User: My target is a BON domain-containing protein from Alcaligenaceae: MIRNKLSRAVVMGAAVLALGACAGDPTPRDTAQYTEDASINTNVQAAVVGVPGVHANNIQVTTYEGVVTLRGTVDNKLAAQNAIQAARQVAGVKKVNFDLQLAQR

My starting binder is a nanobody: QVKLQESGGGLVQPGESLTLSCAVSVRTFDDLSMGWYRQAPGKQREMVASIGDDGGTNYLDSVKGRFTVSRDNTKNTVKLQMNSLKPEDTAIYYCNALDEVNGRLSEYWGQGTQVTVSS

Here is the predicted structure of the unmutated complex.
Amino acid sequence: MIRNKLSRAVVMGAAVLALGACAGDPTPRDTAQYTEDASINTNVQAAVVGVPGVHANNIQVTTYEGVVTLRGTVDNKLAAQNAIQAARQVAGVKKVNFDLQLAQR
Amino acid sequence: QVKLQESGGGLVQPGESLTLSCAVSVRTFDDLSMGWYRQAPGKQREMVASIGDDGGTNYLDSVKGRFTVSRDNTKNTVKLQMNSLKPEDTAIYYCNALDEVNGRLSEYWGQGTQVTVSS
């Protein structure tokens, strides 16, 4: 029978996780990281679609743990170069991967 | 297959100059968009300068007027002339290439060269 409670640490964890997502998983995802990825994704999408030659309907942006992936088509190589750079400059982005094609004309 | 090899890094004092060079092994160097990135310890990699296949250039605001990127299509090289170096320019500098084949884009990186500006 063990009652040696390390309740101090447990209380801290419970207070942080108002959501049941802290269900004691061995390596639970940080809620702040999940929220930050959504913010990064929004900011990257805004930055990228502002680049001449990039069209919002033709590009998809996803973000996981600060790693951004750009997928879709752009009008030309300059647009691609500028879009990739724009993504890299967004706060919180750790790496940019891409799967981009040039639009056929 | 695009292979990139940087050279020209080193230790310098503030106000001094360095020239970085990137040797590019490829059959179609003229079609590449080239760039220089840098990464300081604990920071994200950032583009410093780019030069497109049309010769157009772009620079990070903090290096405009101090750095000049150029390309020599006969020697398959890209150079970054860095003047008036500051301690904040300390970083690993990477050569970068963006290529297009059958409509698809691919990016290639060199291994980097260290530039250190003593404070």

Where do they meet?

Expert: The nanobody covers the target's helical stretch from Lys77 to Gln89, while its CDR3 loop runs alongside the target's Phe98 to Leu102. Numbering is sequential along each chain, not an antibody scheme. All structures and binding outcomes here are computed, with no experiment behind them. Each round mutates the template, meaning the best design so far.

User: The binder's Gly103, in CDR3, forms a backbone hydrogen bond with the target's Leu102. Would Gly103Ser be predicted to loosen the grip?

Expert: No, the predicted grip stays about the same. Serine only grazes the target's Leu100 to Leu102, so that bond seems dispensable. The template is unchanged.

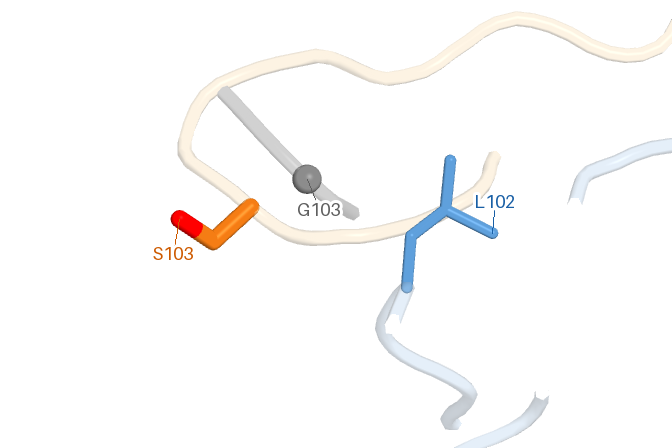
Gly103Ser near the target's Leu102, with old side chains gray, new ones orange and target residues blue. Each close-up shows one of several predicted models, with close polar atoms joined by dashes; a bond that most other predictions lack is treated as absent in the text.

User: In CDR2, Asn58 has no lasting contact; in CDR3, Leu98 rests against the target's Ala80, Gln81 and Phe98. Evaluate Asn58Tyr with Leu98Ile: better, worse or equivalent?

Expert: A better predicted binder, and the new template. Tyr58 reaches the target's Asn82, which the binder's Met47 and Ser50 now also engage. Ile98 lies against the target's Lys77 and Gln81. Fuller coverage of the helix may outweigh losing the binder Asp53 salt bridge to Lys77, though neither mutation can take sole credit.

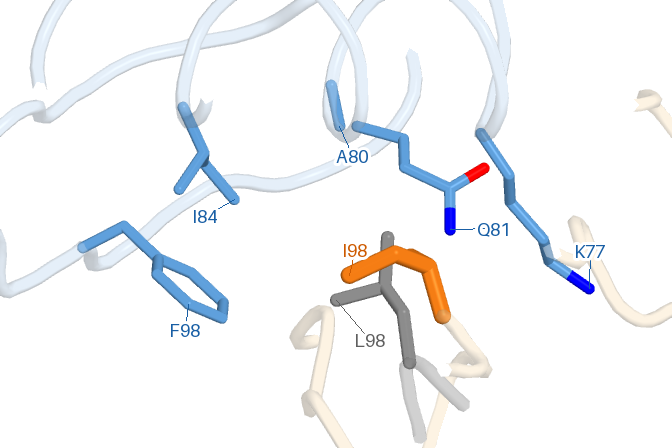
Leu98Ile among the target's Lys77, Ala80, Gln81, Ile84 and Phe98.

User: The binder's Ser33 touches the target's Lys77 and hydrogen-bonds to Gln81, Gly56 skims target Leu78, and Tyr58 meets target Asn82. Do Ser33Phe, Gly56Lys and Tyr58His help or hurt?

Expert: They hurt predicted binding badly. Phe33 covers the target's Lys77, Leu78 and Gln81 but cannot supply serine's hydroxyl. Lys56 finds no partner, and His58 moves to Leu78. The binder's hold on Asn82 dissolves, a plausible cause.

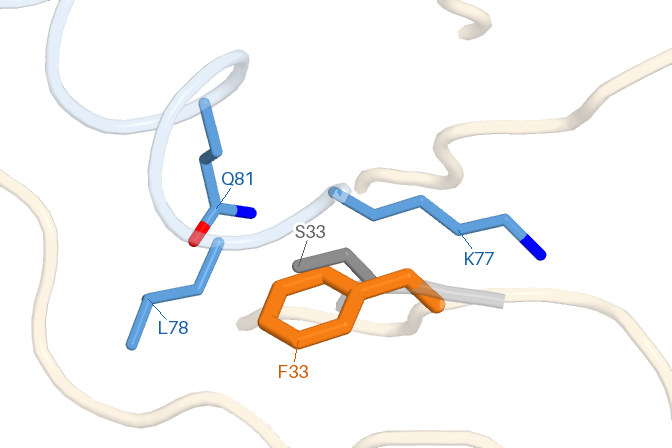
Ser33Phe beside the target's Lys77, Leu78 and Gln81.

User: In CDR3, Gly103 now bonds to the target's Gln101. Leu105 touches target Leu100 and Leu102, pairing backbones with Leu100, and Ser106 brushes target Phe98. Is Gly103Arg, Leu105Asn and Ser106Gly predicted to bind more tightly?

Expert: No, predicted binding is far weaker. Asn105 pairs with the target's Phe98 instead and touches Asn97, while Arg103 and Gly106 only graze Phe98. Losing a hydrophobic anchor may let the loop slide along the strand.

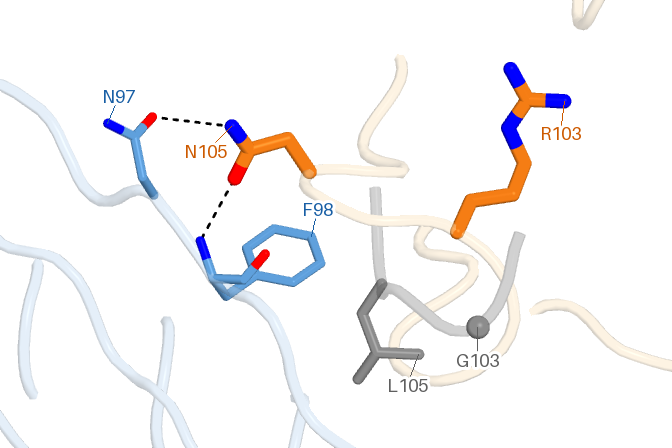
Leu105Asn and Gly103Arg near the target's Asn97 and Phe98, with the old binder laid onto the new pose.

User: The binder's Asp99 forms a salt bridge with the target's Lys77, and its Glu100 skims target Lys77 and Leu102. Would Asp99Glu with Glu100Phe lose grip in the model?

Expert: Yes, the modelled grip loosens greatly. Glu99 loses the bridge. Phe100 touches the target's Lys77, Ala80 and Leu100 to Leu102, but the binder's Gly103 and Arg104 release Gln101. The ring may displace the loop's tip.

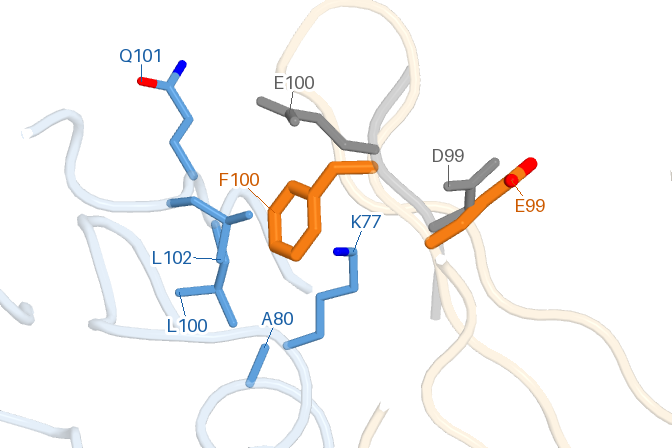
Glu100Phe and Asp99Glu near the target's Lys77, Ala80 and Leu100 to Leu102.

User: The binder's Asn96 hydrogen-bonds to the target's Gln81, and Gly103 to target Gln101. How do Asn96Arg and Gly103Leu rate?

Expert: A far worse predicted binder. No reliable bound arrangement emerges, so there are no contacts to interpret. Crowding by either larger side chain is only a guess.

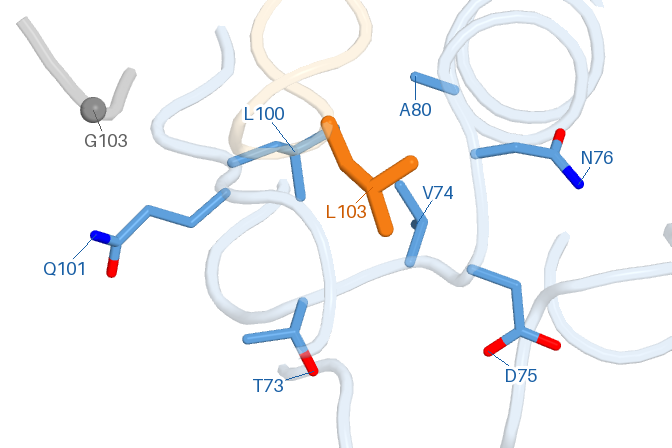
Gly103Leu laid onto the earlier design's pose, near the target's Thr73 to Asn76, Ala80, Leu100 and Gln101.

User: The binder's Ser50 bonds to the target's Asn82, Arg104 engages target Asp99 and Gln101, and Leu105 meets target Leu100 and Leu102. Do Ser50Thr, Arg104Thr and Leu105Phe help or hurt?

Expert: They hurt heavily in the prediction. Thr50 trades its bond for contact with the target's Gln81. Thr104 still bonds to Gln101 but loses the salt bridge. Phe105 keeps the backbone pairing and spreads toward the target's Val74, Lys77 and Ala80, apparently without repaying the polar losses.

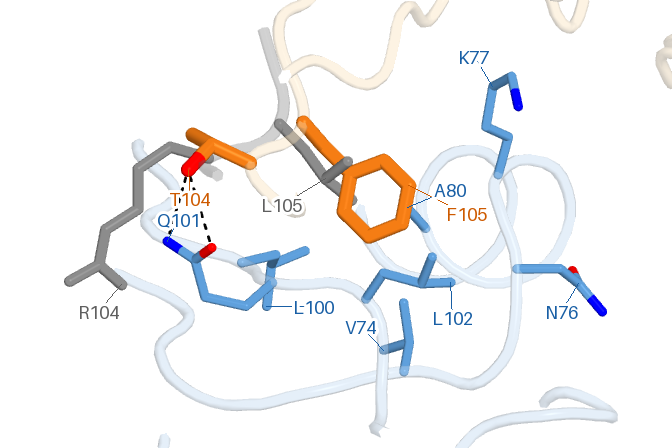
Leu105Phe and Arg104Thr by the target's Val74, Lys77, Ala80 and Leu100 to Leu102.

User: Met34 in CDR1 only brushes the target's Gln81. Is Met34Ile expected to bind more tightly?

Expert: No, predicted binding is essentially unchanged. Isoleucine is equally peripheral and probably preserves the hydrophobic character this position needs within the nanobody. The template stays.

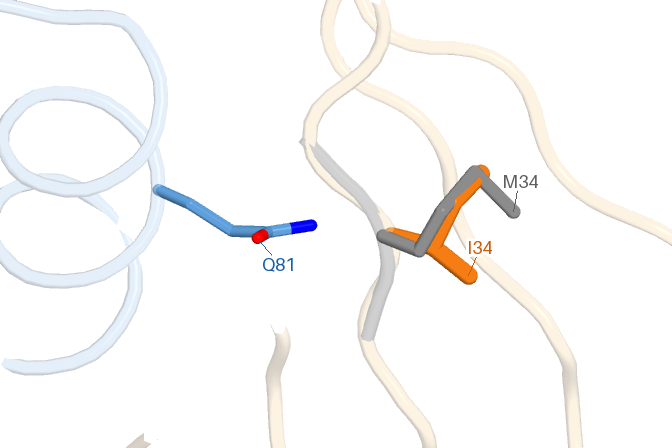
Met34Ile near the target's Gln81.

User: Thr57 in CDR2 skims the target's Leu78. Would Thr57Phe weaken the modelled grip?

Expert: No, it holds about steady. The ring also just skims Leu78, so its bulk seems to go unused. It is not kept.

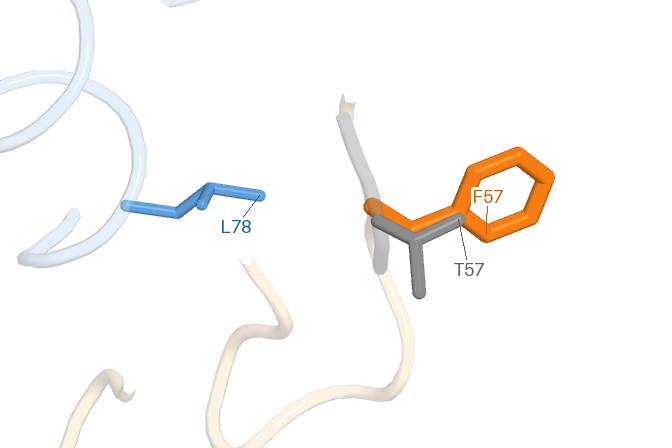
Thr57Phe near the target's Leu78.

User: Asp31 in CDR1 bonds through its backbone to the target's Lys77. Is Asp31Ser better, worse or equivalent?

Expert: Equivalent, as predicted, and not kept. Serine retains the backbone bond, suggesting that the charge contributes little.

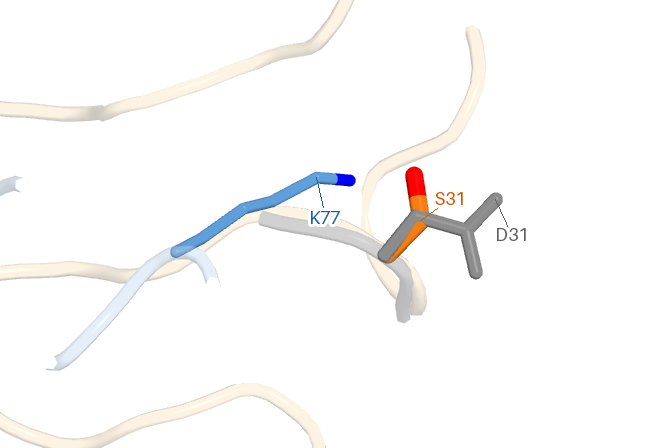
Asp31Ser beside the target's Lys77.

User: Gly35 in CDR1 lies at the edge of contact with the target's Gln81. Does Gly35Gln help or hurt?

Expert: It hurts predicted binding severely. Gln35 gains no real contact, while the binder's Met47 and Ser50 lose target Asn82 and its Asn96 loses Gln81. Glycine probably leaves the room these neighbors need to reach the helix.

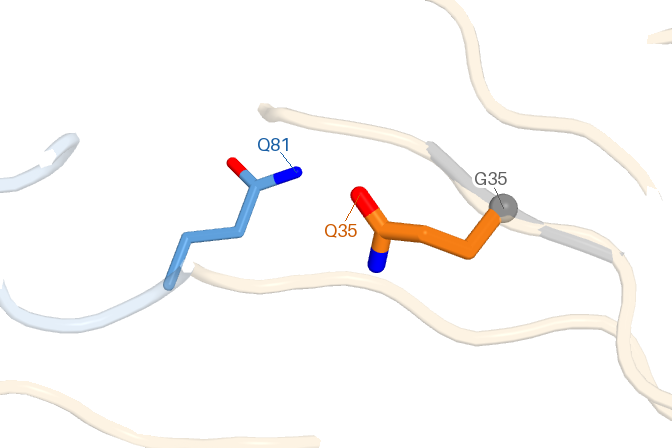
Gly35Gln near the target's Gln81, with the old binder laid onto the new pose.

User: The binder's Ile98 rests on the target's Lys77 and Gln81, and Arg104 holds target Asp99 and Gln101. Does Ile98Tyr with Arg104Ile tighten predicted binding?

Expert: No, it comes out far weaker. Tyr98 touches the target's Gln81 and Ile84 and bonds to Arg88, but leaves Lys77. Ile104 loses touch altogether. Removing arginine's polar links may contribute, though the pair cannot be separated.

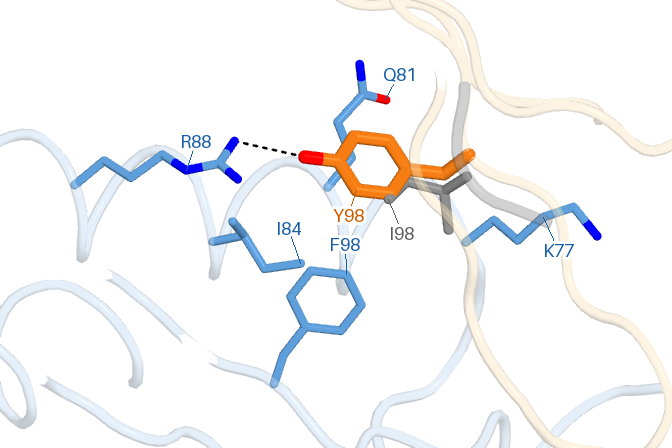
Ile98Tyr among the target's Lys77, Gln81, Ile84, Arg88 and Phe98.

User: Gly52 in CDR2 grazes the target's Leu78. Would Gly52Asp be expected to lose grip?

Expert: Yes, the predicted grip loosens sharply. Asp52 finds no partner, and the binder loses its Ser50 bond to target Asn82 and its Asp99 bridge to target Lys77. A charged side chain near hydrophobic Leu78 may unsettle the fit.

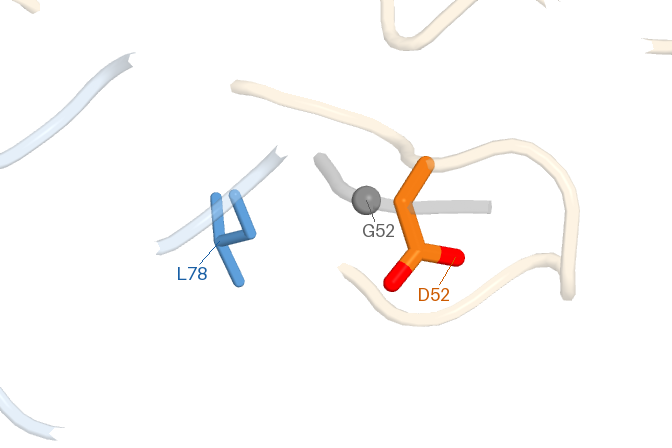
Gly52Asp near the target's Leu78.

User: The binder's Gly35, Gly56 and Ser106 lightly touch the target's Gln81, Leu78 and Phe98, respectively. How do you evaluate Gly35Asp, Gly56Thr and Ser106Ile?

Expert: A much worse predicted binder. None gains a firm contact, the nanobody settles differently, and its Ser33 loses the target's Lys77 and Gln81. Filling position 35 is the likeliest cause, since glutamine there was harmful alone.

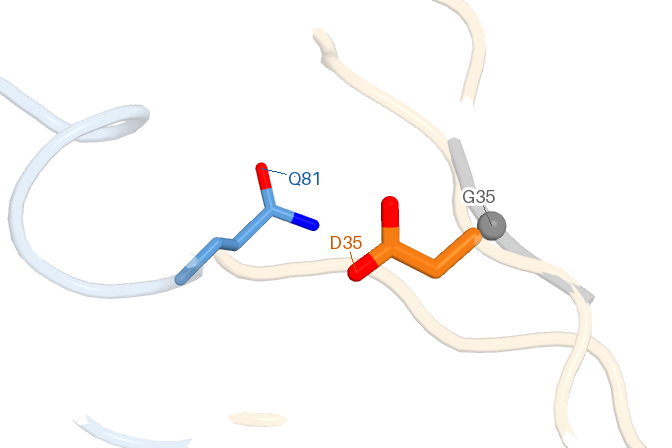
Gly35Asp near the target's Gln81, with the old binder laid onto the new pose.

User: The binder's Asp31 and Asp99 both engage the target's Lys77, and Met34 brushes target Gln81. Do Asp31Asn, Met34Glu and Asp99Glu help or hurt?

Expert: They hurt greatly in the model. Asn31 loses the backbone bond, Glu99 loses the bridge, and Glu34 stays peripheral. As in the earlier Glu99 variant, the binder's bonds to target Gln101 vanish. Position 34 usually faces a nanobody's core, so charge there could also be costly.

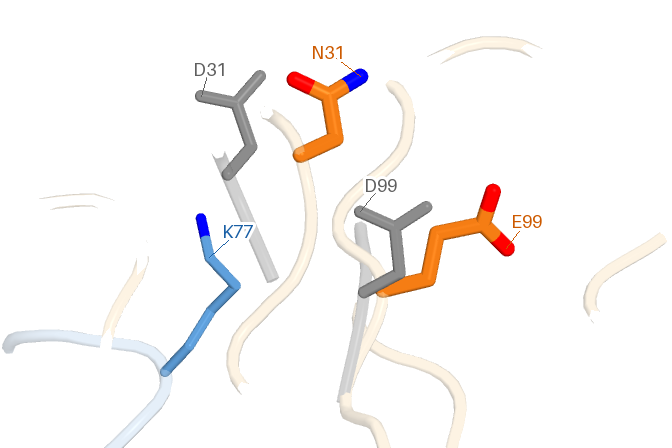
Asp31Asn and Asp99Glu near the target's Lys77.

User: Asp53 in CDR2 has no lasting target contact in this template. Is Asp53Glu predicted to bind more tightly?

Expert: Yes, it is predicted to bind more tightly and becomes the template. Glu53 lies against the target's Lys77 and hydrogen-bonds to its backbone. The extra methylene probably supplies the reach that aspartate lacked.

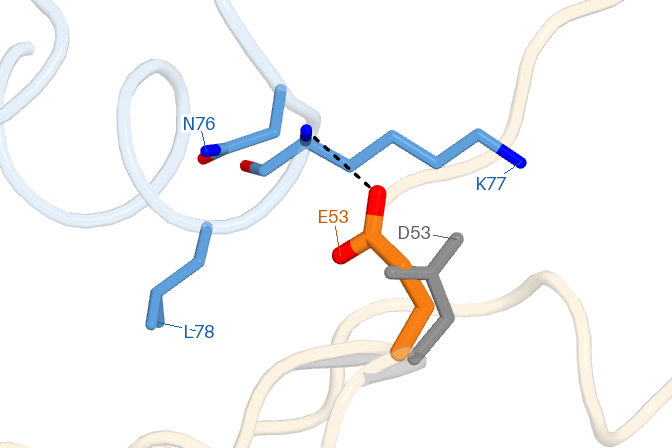
Asp53Glu beside the target's Asn76, Lys77 and Leu78.

User: The binder's Gly56 skims the target's Leu78, while Glu107 in CDR3 bridges to target Arg88 and touches Phe98. Would Gly56Phe with Glu107Asp loosen the predicted grip?

Expert: Yes, by a wide margin. Phe56 gains little, and Asp107 keeps Phe98 but seems too short for Arg88. The binder's Tyr37 also loses Arg88, and its Glu53 loses Lys77, so both ends of the helix suffer.

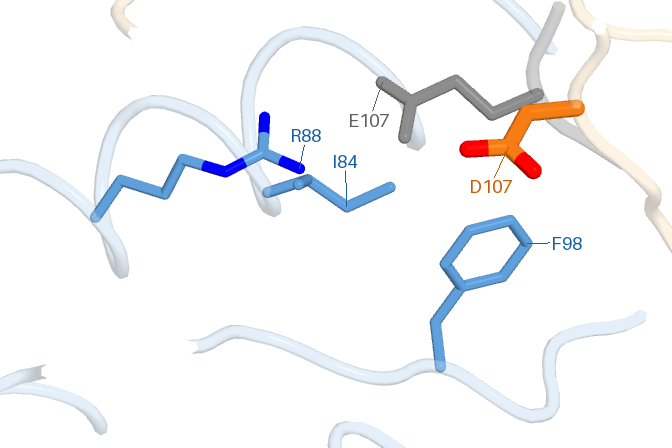
Glu107Asp near the target's Ile84, Arg88 and Phe98.

User: The binder's Gly56 and Ser106 graze the target's Leu78 and Phe98, and its Asp99 bridges to target Lys77. Are Gly56Thr, Asp99Gly and Ser106Val better, worse or equivalent?

Expert: Better in the prediction, giving a new template. Thr56 settles against Leu78, while Val106 stays peripheral. Gly99 gives up the bridge, but the binder's Glu53 takes it over in place of its earlier contacts, and Leu105 also reaches Lys77. That handover may make Asp99 expendable. Thr56 also appeared in a much weaker variant, so its value is uncertain.

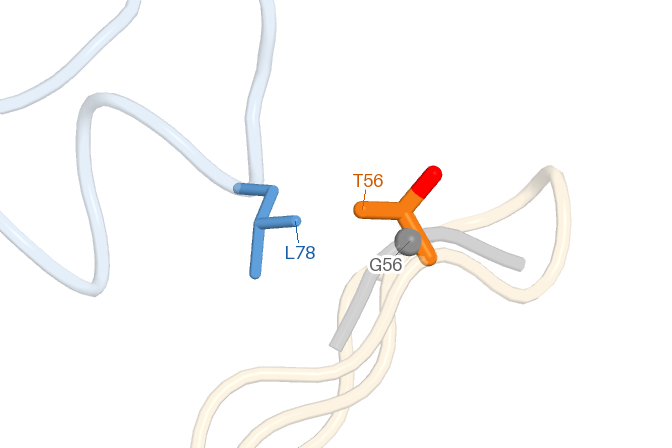
Gly56Thr beside the target's Leu78.

User: Which design is best overall?

Expert: This latest template, with a confidently modelled interface and far better predicted binding than the start. It carries Asp53Glu, Gly56Thr, Asn58Tyr, Leu98Ile, Asp99Gly and Ser106Val: QVKLQESGGGLVQPGESLTLSCAVSVRTFDDLSMGWYRQAPGKQREMVASIGEDGTTYYLDSVKGRFTVSRDNTKNTVKLQMNSLKPEDTAIYYCNAIGEVNGRLVEYWGQGTQVTVSS

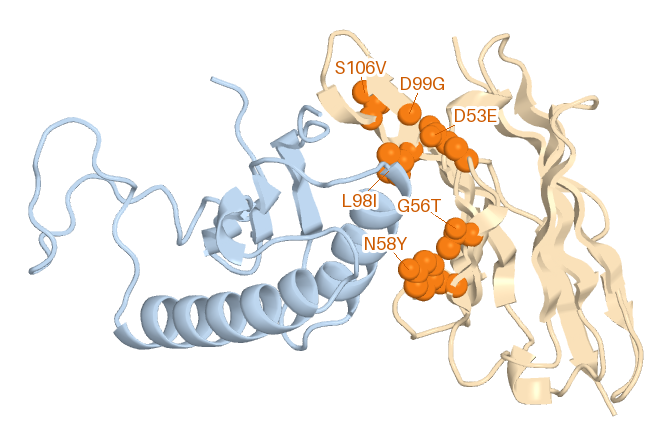
The final complex, with the target pale blue, the binder pale orange and side chains that differ from the start as orange spheres.

User: What does this target want from a binder?

Expert: The predictions favor long acidic side chains at both ends of the helix: binder Glu53 for target Lys77, and binder Glu107, supported by Tyr37, for target Arg88. Between them, small polar Ser33, Asn96 and Ser50 bond to the target's Gln81 and Asn82, while the binder's Met47, Thr56, Tyr58 and Ile98 cover the helix. Along the target's strand, they favor binder Arg104 for target Asp99 and Gln101, and a leucine at 105 pairing with target Leu100.

They favor keeping glycine at binder positions 35 and 52, and tolerate Ser31, Ile34 and Phe57 without gain. Avoid Glu99, a shortened acid at 107, and rings at 33, 100 or 105 that add surface while polar bonds disappear, though these warnings all come from combined mutations.